# Mutations in a helical minibinder against SoxS

A phenylalanine projects from a helix of the regulatory protein SoxS from Rhodobacterales, with a proline and a leucine lying about a turn further along. This nonpolar patch, flanked by a strand on one side and by polar residues toward the end of the helix, was the site addressed by a 63-residue minibinder. All structures and binding outcomes described here were predicted computationally, and none was measured.

Target sequence: MAFTPLISLLHRIRRAASAPLAALALLATTGISAETADAAELVMVEQPGCAWCARWDAEIAPIYPKTAEGRFAPLRRADLRAMPEDLTLSRRVTFTPTFLIVEDGHEMARLEGYPGEDFFWPLITGLLQEHAGFVPTGSSHSAPDQTTAPLATNG

Starting binder sequence: SEEEVRMNEYYIEILKEIIRRKMRQNPEEGRRFRRFIKRLKEKKFRENGSDEEYDYLMGKFEQ

Computed backbone of the complex, before any changes:
């Protein structure tokens, strides 16, 4: 018969507000990053047996990701017979290769066919500049002498 | 071939639009780029040439 008084008091105070912890507001400062970048893509529309597609793969594909153009507009491949449904095109693609400059799923410009290595670069770089806001840098595979102005900047 | 001529005309018109925009921003850069494209076309002609196709396409480009 030891200590009966202590046990009797506990059953009436089960609803005690045990934590005056109202002062510890851990601010979940994880800002939801709305990382909506206007990423450009170069979508190459191709098909099996396309000889000019194979030529582009031999001449351009190995170097494209290493250029400023390729970093600005990463290559995406699409099959003419199974076009991605997330793209909004200005018109149907009927020719391979076709290079679509795409921003946020929307076609901004296109280059139909492959005119060979020498003409591909001035064409694609020019279209990227005009329609996607590309600014050539030192690693751009663009026309010679077409880098930043060599003269006065305050002009 | 006719298809080759049509494709070359297509590329020429794109290049002319690019040149026009470059000239609006910086006329000297626009002229340099035009000369560069002209040299590329002359090189392609010397390597693969048809005199008739060259004269036609160069005429279109310079208009």
């Amino acid at each position: 018969m030891a200590f009966t008084p202590l046990i009797s008091l506990l059953h009436r105070i089960r609803r005690a507000a045990s934590a005056p912890l109202a002062a510890l507001a851990l601010l979940a400062t994880t800002g939801i990053s709305a990382e909506t970048a206007d990423a450009a893509e170069l979508v190459m529309v191709e098909q099996p047996g396309c000889a000019w597609c194979a030529r582009w793969d031999a001449e351009i594909a190995p170097i494209y990701p290493k250029t400023a153009e390729g970093r600005f507009a990463p290559l995406r491949r699409a099959d003419l017979r199974a076009m991605p449904e997330d793209l909004t095109l200005s018109r149907r693609v009927t020719f391979t290769p076709t290079f679509l400059i795409v921003e946020d799923g929307h076609e901004m410009a296109r280059l139909e066919g492959y005119p060979g290595e020498d003409f591909f670069w001035p064409l694609i770089t020019g279209l990227l500049q005009e329609h996607a806001g590309f600014v050539p840098t030192g690693s751009s595979h663009s026309a010679p002498d077409q880098t930043t102005a060599p003269l006065a900047t305050n002009g | 071939s006719e298809e080759e001529v049509r494709m070359n005309e297509y590329y020429i018109e794109i290049l002319k639009e690019i040149i026009r925009r470059k000239m609006r921003q910086n006329p000297e850069e626009g002229r340099r780029f035009r000369r560069f494209i002209k040299r590329l076309k002359e090189k392609k002609f010397r390597e693969n040439g048809s005199d008739e196709e060259y004269d036609y396409l160069m005429g279109k480009f310079e208009q």

In the starting model, the binder's first helix ran from the target's strand at Leu111 and Glu112, across Phe119 and Leu123, to Gln129 and Glu130. Its second helix covered the target's Asp118, Phe119 and Pro122 and reached Ala143 and Pro144 near the C-terminus. Each variant was made from the best design so far, called the template, and compared with it.

## L15I + R21M

Both mutations lay in the binder's first helix. Leu15 packed against the target's Phe119 and Leu123, while Arg21 lay against target Glu130 and formed a salt bridge with it.

The variant scored below the template in predicted binding and was set aside. Ile15 retained Leu123 but no longer reached Phe119, and Met21 touched Glu130 without being able to pair with its charge. Isoleucine branches close to the backbone, which may have limited its reach, but either loss could have contributed.

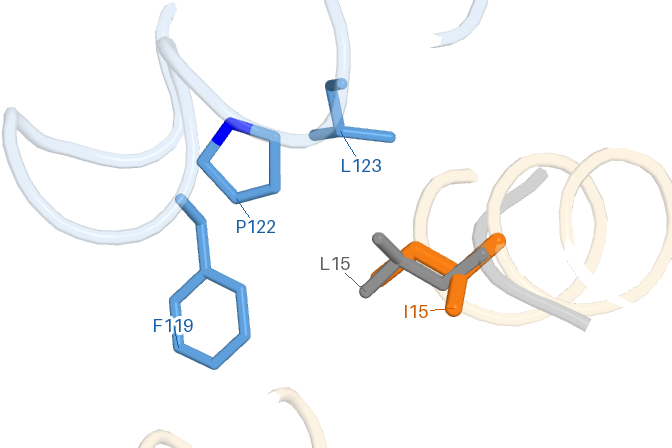
L15I beside target Phe119, Pro122 and Leu123, with the old side chain in gray, the new one in orange and target residues in blue. Only one of the repeated predictions is pictured each time, with dashes for its possible hydrogen bonds; a bond that most other predictions lack is treated as absent in the text.

## E3D + L15F

Glu3, near the binder's N-terminus, had no steady contact with the target. It was shortened to aspartate, while Leu15, which rested on the target's Phe119 and Leu123, was enlarged to phenylalanine.

The predicted effect was strongly negative, and the template was retained. The binder could not be placed with confidence, so there were no reliable contacts to explain the result or to apportion it between the mutations.

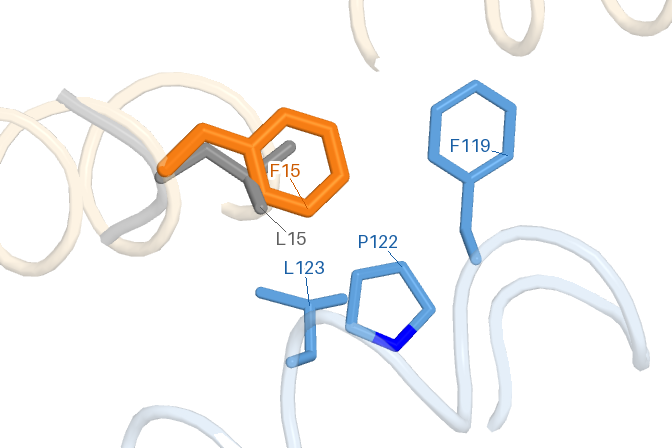
L15F near target Phe119, Pro122 and Leu123, with the variant laid onto the template's pose.

## F36Y

Phe36, in the binder's second helix, packed on the target's Pro122, Ala143 and Pro144. Tyrosine added a hydroxyl to its ring.

This mutation was computed to be favorable, and the variant became the template. Tyr36 stayed on both prolines, although the contact with Ala143 lapsed. Aromatic faces pack well against proline, and a hydroxyl may suit a partly exposed position, but no new interaction appeared to account for the gain.

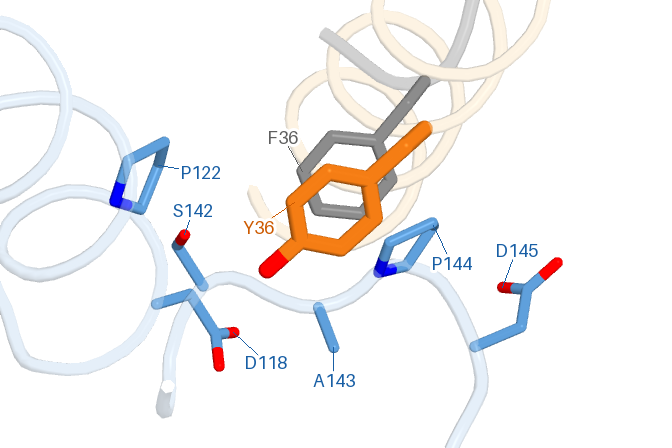
F36Y among target Asp118, Pro122 and Ser142 through Asp145.

## R39I

Arg39 belonged to the binder's second helix and did not consistently touch the target. The mutation exchanged its long, charged side chain for a branched, nonpolar one.

Predicted binding fell far below that of the template, and the variant was discarded. Ile39 also stayed clear of the target, yet binder Tyr36 lost its packing on target Pro122, and binder Lys43 lost its salt bridge to target Asp118. The effect was presumably indirect, perhaps through the stability or positioning of the helix, since isoleucine favors helices less than arginine does.

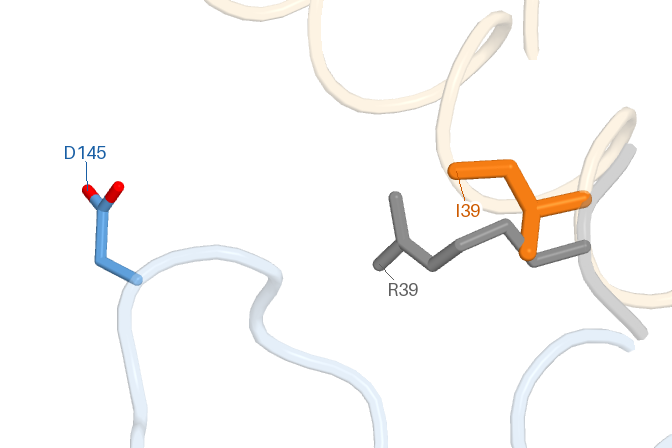
R39I shown with target Asp145.

## Y11F + F33Y

This variant removed a hydroxyl from the binder's first helix and added one to the second. Tyr11 packed on the target's Leu111, Pro115 and Leu123 and hydrogen-bonded to the backbone of Glu112 and Tyr114. Phe33 rested on target Pro122.

Together the mutations were computed to be unfavorable, and neither was kept. Phe11 preserved the packing and also touched target Gly113, but gave up the hydrogen bonds. Tyr33 remained on Pro122 and gained a hydrogen bond to its backbone. With polar contacts both lost and gained, this comparison alone could not identify the source of the decline.

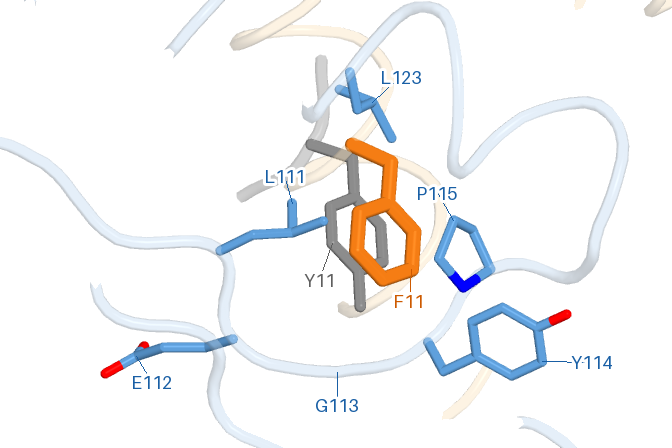
Y11F beside target Leu111 through Pro115 and Leu123.

## L15Q

In the template, binder Leu15 lay against the target's Phe119, Pro122 and Leu123. Glutamine introduced a polar amide at this position.

The variant scored far below the template in the predictions and was dropped. The binder adopted a different pose, in which Gln15 packed on target Pro122 and Thr125 and hydrogen-bonded to the side chain and backbone of target Ser142. An amide is costly to bury against nonpolar groups, which probably explains why it left Phe119 and Leu123.

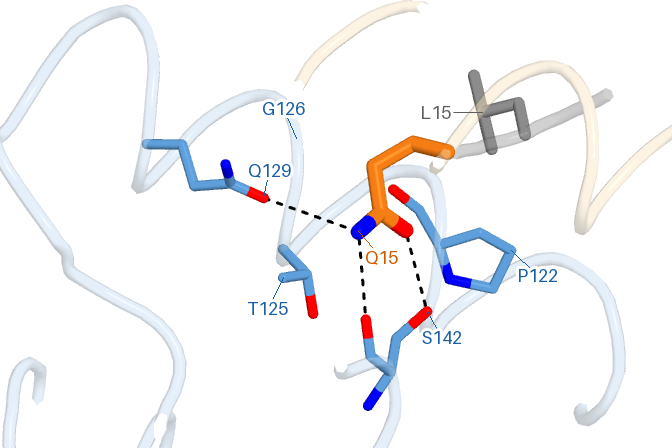
L15Q with target Pro122, Thr125, Gly126, Gln129 and Ser142, the old binder laid onto the new pose.

## L40H

Leu40, in the binder's second helix, packed on the target's Asp118 and Phe119. It was replaced by the more polar ring of histidine.

A large negative effect was predicted, so leucine stayed. The pose shifted and His40 touched target Pro122 instead. Binder Lys43 lost its salt bridge to Asp118, and binder Lys44 came away from Phe119. In the first helix, Ile18 gained packing on target Leu127 and Glu130, and Lys22 formed a salt bridge to Glu130. These additions evidently did not compensate, suggesting that nonpolar packing at position 40 helped to seat the second helix.

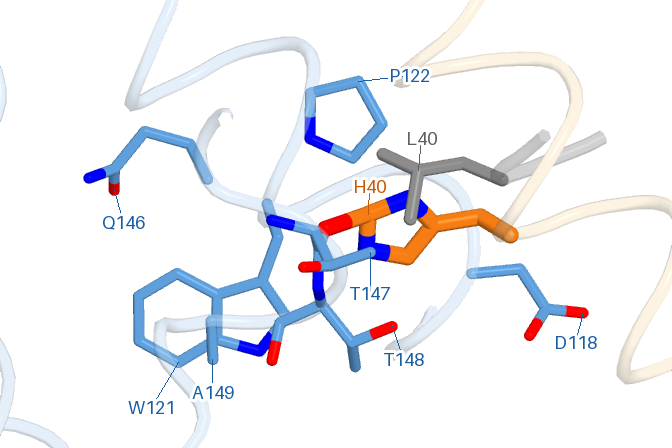
L40H with target Asp118, Trp121, Pro122 and Gln146 through Ala149, the old binder laid onto the new pose.

## I37F

Binder Ile37 packed against target Pro122 from the second helix. Phenylalanine kept the position nonpolar while increasing its bulk.

The mutation was computed to be highly unfavorable and was not carried forward. No dependable pose emerged. The rigid ring may have been too large for the space beside Pro122 or between the binder's helices, although there were no contacts with which to check this.

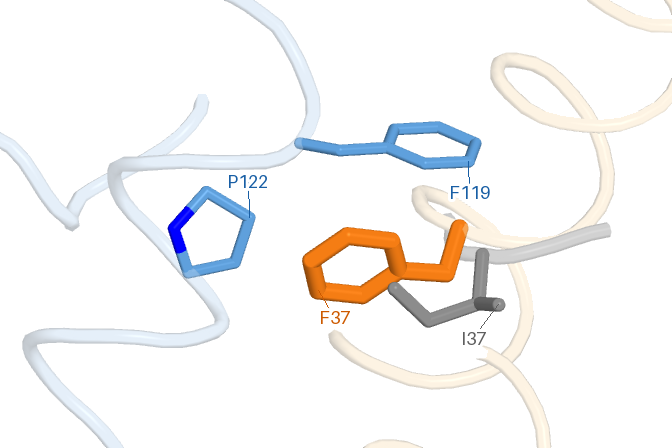
I37F near target Phe119 and Pro122.

## K41P

Lys41 lay in the binder's second helix, where it packed on target Phe119. Here it was changed to proline.

The template was retained, because the variant scored far below it in predicted binding. The pose moved, leaving Pro41 against target Asp118. Binder Phe45 reached Phe119 and binder Glu47 paired with target Arg55, but the Lys43 salt bridge to Asp118 and the Lys44 packing on Phe119 disappeared. Proline cannot donate a helical backbone hydrogen bond, so it probably distorted this segment as well as shortening the side chain that had covered Phe119.

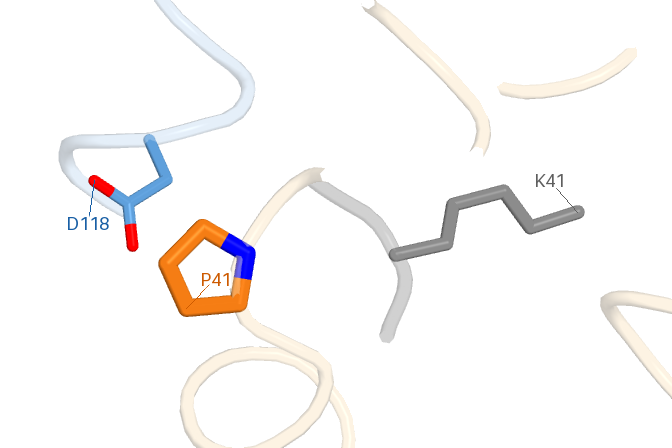
K41P beside target Asp118, with the old binder laid onto the new pose.

## Y11M + L15W

These mutations lay a turn apart in the binder's first helix. Tyr11 contacted the target's Leu111, Pro115 and Leu123 and the backbone of Glu112 and Tyr114, while Leu15 covered Phe119, Pro122 and Leu123.

Their combined predicted effect was severely negative, and both were discarded. The complex had no well-defined arrangement. Removal of the ring at position 11 and crowding by tryptophan at position 15 were both plausible causes, but could not be separated.

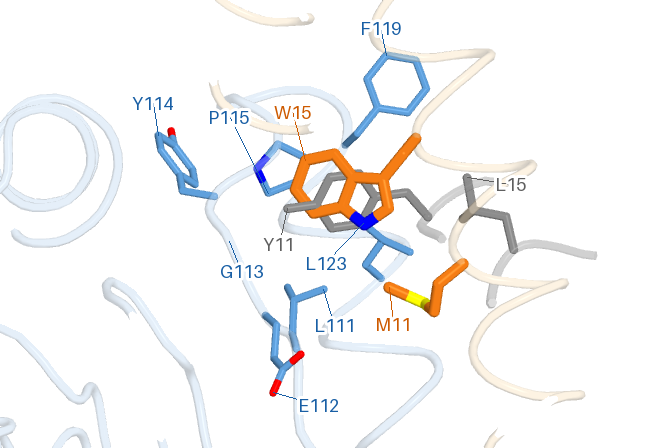
Y11M + L15W with target Leu111 through Pro115, Phe119 and Leu123.

## Y36G

The binder's Tyr36 rested on target Pro122 and Pro144. Glycine removed the side chain altogether.

In the predictions this variant scored below the template, which therefore kept its tyrosine. Gly36 made no sustained contact with the target, and the salt bridge from binder Lys43 to target Asp118 was lost. Both the missing packing and the tendency of glycine to loosen a helix could have been responsible.

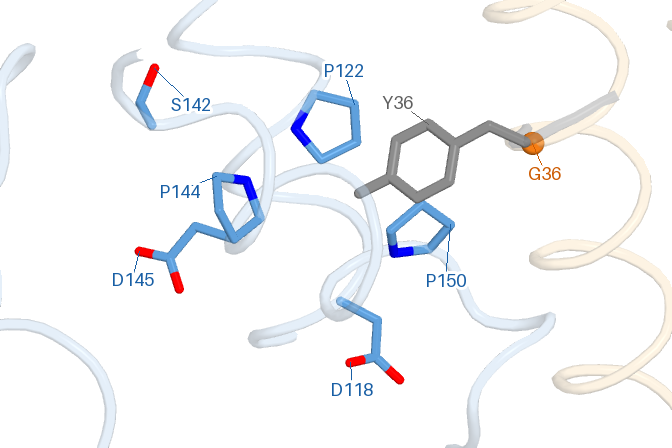
Y36G among target Asp118, Pro122, Ser142, Pro144, Asp145 and Pro150.

## K41L

Binder Lys41, which lay against target Phe119, was replaced by leucine, a nonpolar residue with no terminal charge.

The mutation was computed to be strongly favorable, and the variant became the template. Leu41 packed on the same phenylalanine. Elsewhere, binder Ile18 gained target Leu123 and binder Arg21 gained target Gln129, while Tyr36 lost its packing on Pro122 and both Leu40 and Lys43 lost their contacts with Asp118. Leucine probably offered the aromatic ring a better nonpolar surface than lysine and, unlike proline, supported the helix. The gain also indicated that the Lys43 salt bridge was dispensable in this setting.

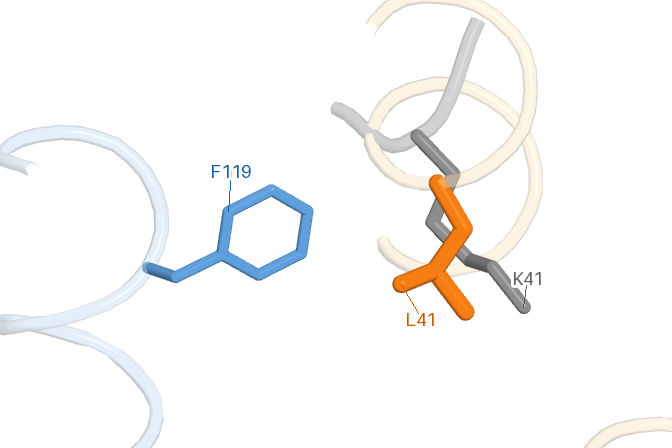
K41L beside target Phe119.

## L15F + R21F

Two phenylalanines were introduced into the binder's first helix. In the template, Leu15 packed on target Phe119 and Leu123, while Arg21 lay along target Gln129 and Glu130 and hydrogen-bonded to the backbone of Gln129.

The predicted effect was positive, and both mutations entered the template. Phe15 covered Pro122 as well as Phe119 and Leu123, and Phe21 packed on Gln129 and Glu130 without the hydrogen bond. Binder Tyr11 now reached Phe119, and binder Glu17 gained packing on Glu130 and a hydrogen bond to target His131.

Broader nonpolar coverage was a likely reason, although neither mutation could be credited alone. L15F had fared very poorly alongside E3D in a binder lacking Tyr36 and Leu41, so its outcome appeared to depend on the accompanying residues.

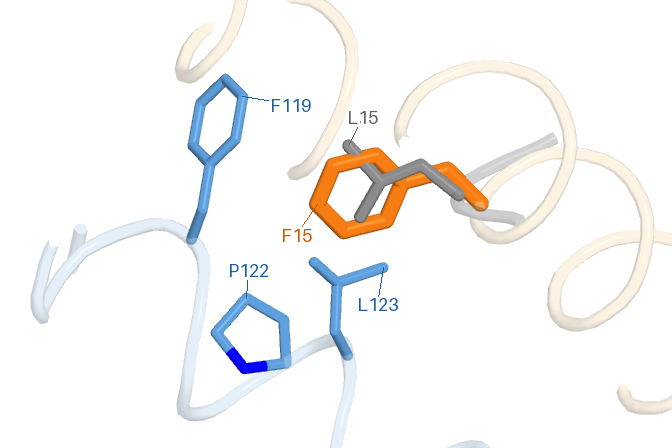
L15F against target Phe119, Pro122 and Leu123.

## E17M

Glu17, in the binder's first helix, hydrogen-bonded to target His131 and packed on target Glu130, bringing two negative charges close together. Methionine removed the binder's charge.

The predicted effect was essentially neutral, and the template stood. Met17 only grazed Glu130 and made no hydrogen bond to His131. Relief of the repulsion may have offset the lost contacts, or the position may have contributed little in either form.

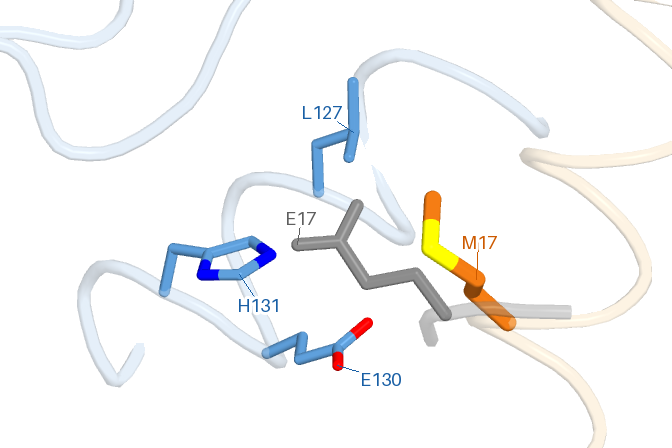
E17M near target Leu127, Glu130 and His131.

## Y11F

Binder Tyr11 now packed on the target's Leu111, Pro115, Phe119 and Leu123 and hydrogen-bonded to the backbone of Glu112. This time its hydroxyl was removed without any other mutation.

The variant scored about level with the template in predicted binding, and tyrosine was retained. Phe11 kept all the packing and added target Gly113, suggesting that the ring mattered more than its hydrogen bond. This cast some suspicion on F33Y in the earlier pair, although the template had changed in between.

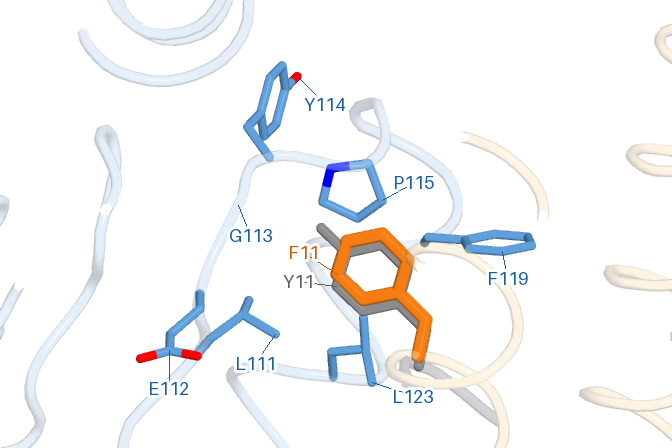
Y11F with target Leu111 through Pro115, Phe119 and Leu123.

## Y36M

In the current template, binder Tyr36 made only glancing contact with target Pro122. Methionine replaced its ring with a flexible chain.

No appreciable change in binding was computed, and the mutation was not adopted. Met36 likewise just brushed Pro122. Position 36 had apparently become peripheral, which could explain why it accepted methionine here despite responding to tyrosine and glycine in earlier templates.

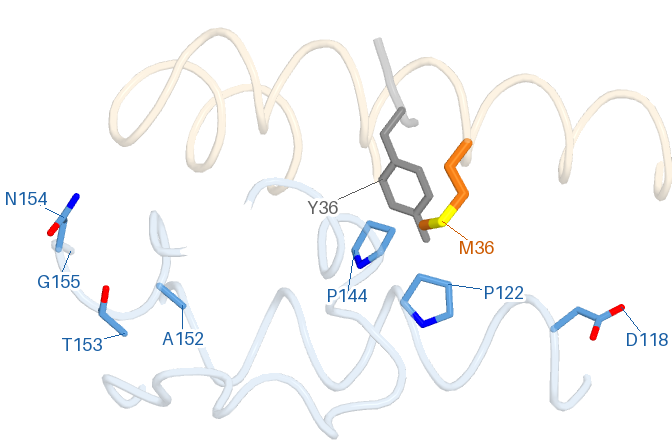
Y36M with target Asp118, Pro122, Pro144 and Ala152 through Gly155.

## E17A + F21W

Binder Glu17 lay against the like-charged target Glu130 and hydrogen-bonded to His131, while binder Phe21 packed on target Gln129 and Glu130. The first side chain was trimmed and the second enlarged.

The pair was computed to be roughly neutral, leaving the template unchanged. Ala17 scarcely reached Glu130, and Trp21 had the same partners as phenylalanine. This end of the interface seemed tolerant of side-chain size, although opposing effects of the two mutations could not be excluded.

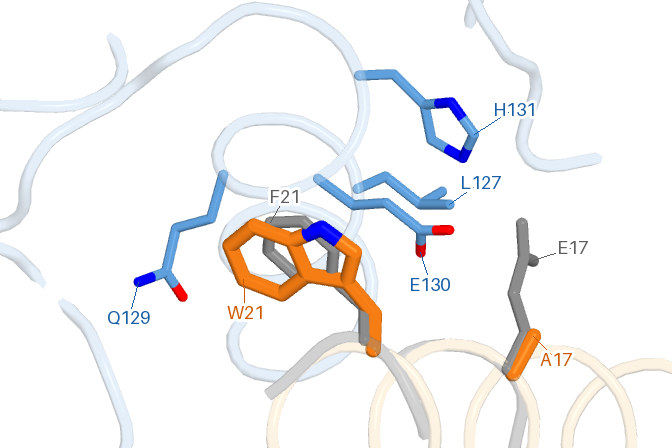
E17A + F21W near target Leu127, Gln129, Glu130 and His131.

## The resulting design and the preferences of the site

The best design was the L15F + R21F variant, which also carried F36Y and K41L. It scored far above the starting binder in predicted binding, and its interface was modelled with confidence.

Final binder sequence: SEEEVRMNEYYIEIFKEIIRFKMRQNPEEGRRFRRYIKRLLEKKFRENGSDEEYDYLMGKFEQ

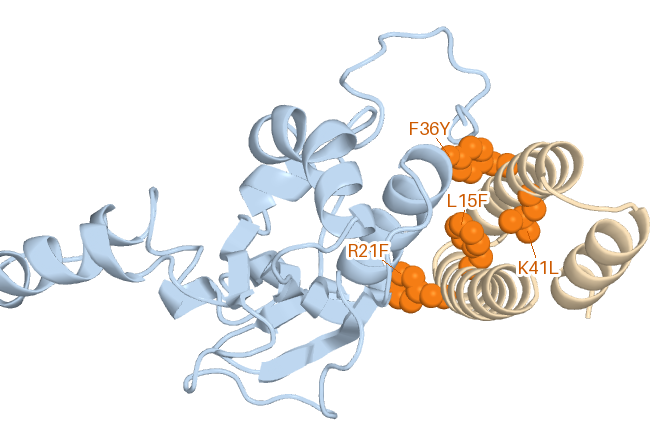
The final complex, with the target in pale blue, the binder in pale orange and the side chains that differ from the start as orange spheres.

The predictions favored nonpolar coverage of the target's Phe119, Pro122 and Leu123 from both binder helices. Phe119 was surrounded by binder Tyr11, Phe15, Leu40, Leu41, Lys44 and Phe45, and leucine at 41 gave the clearest gain from a single mutation. Binder Phe15, Phe33 and Ile37 covered Pro122, while Tyr11, Ile14, Phe15 and Ile18 met Leu123. Position 11 accepted either tyrosine or phenylalanine. Position 15 was best served by leucine or, together with Phe21 in the Leu41 background, by phenylalanine.

Polar contacts bordered this core: binder Tyr10 bonded to the backbone of target Glu112, Lys22 to Gln129, and Lys44 to Asp118 and the backbone of Pro115. Their individual value was not tested. In the final background, binder positions 17, 21 and 36 tolerated the substitutions tried, with an aromatic ring at 21 lying along target Gln129 and Glu130.

The predictions disfavored polar replacements such as glutamine at 15 and histidine at 40, a bulky ring at 37, and glycine at 36 or proline at 41 within the second helix. They also favored keeping arginine over isoleucine at 39, even though neither made steady contact with the target.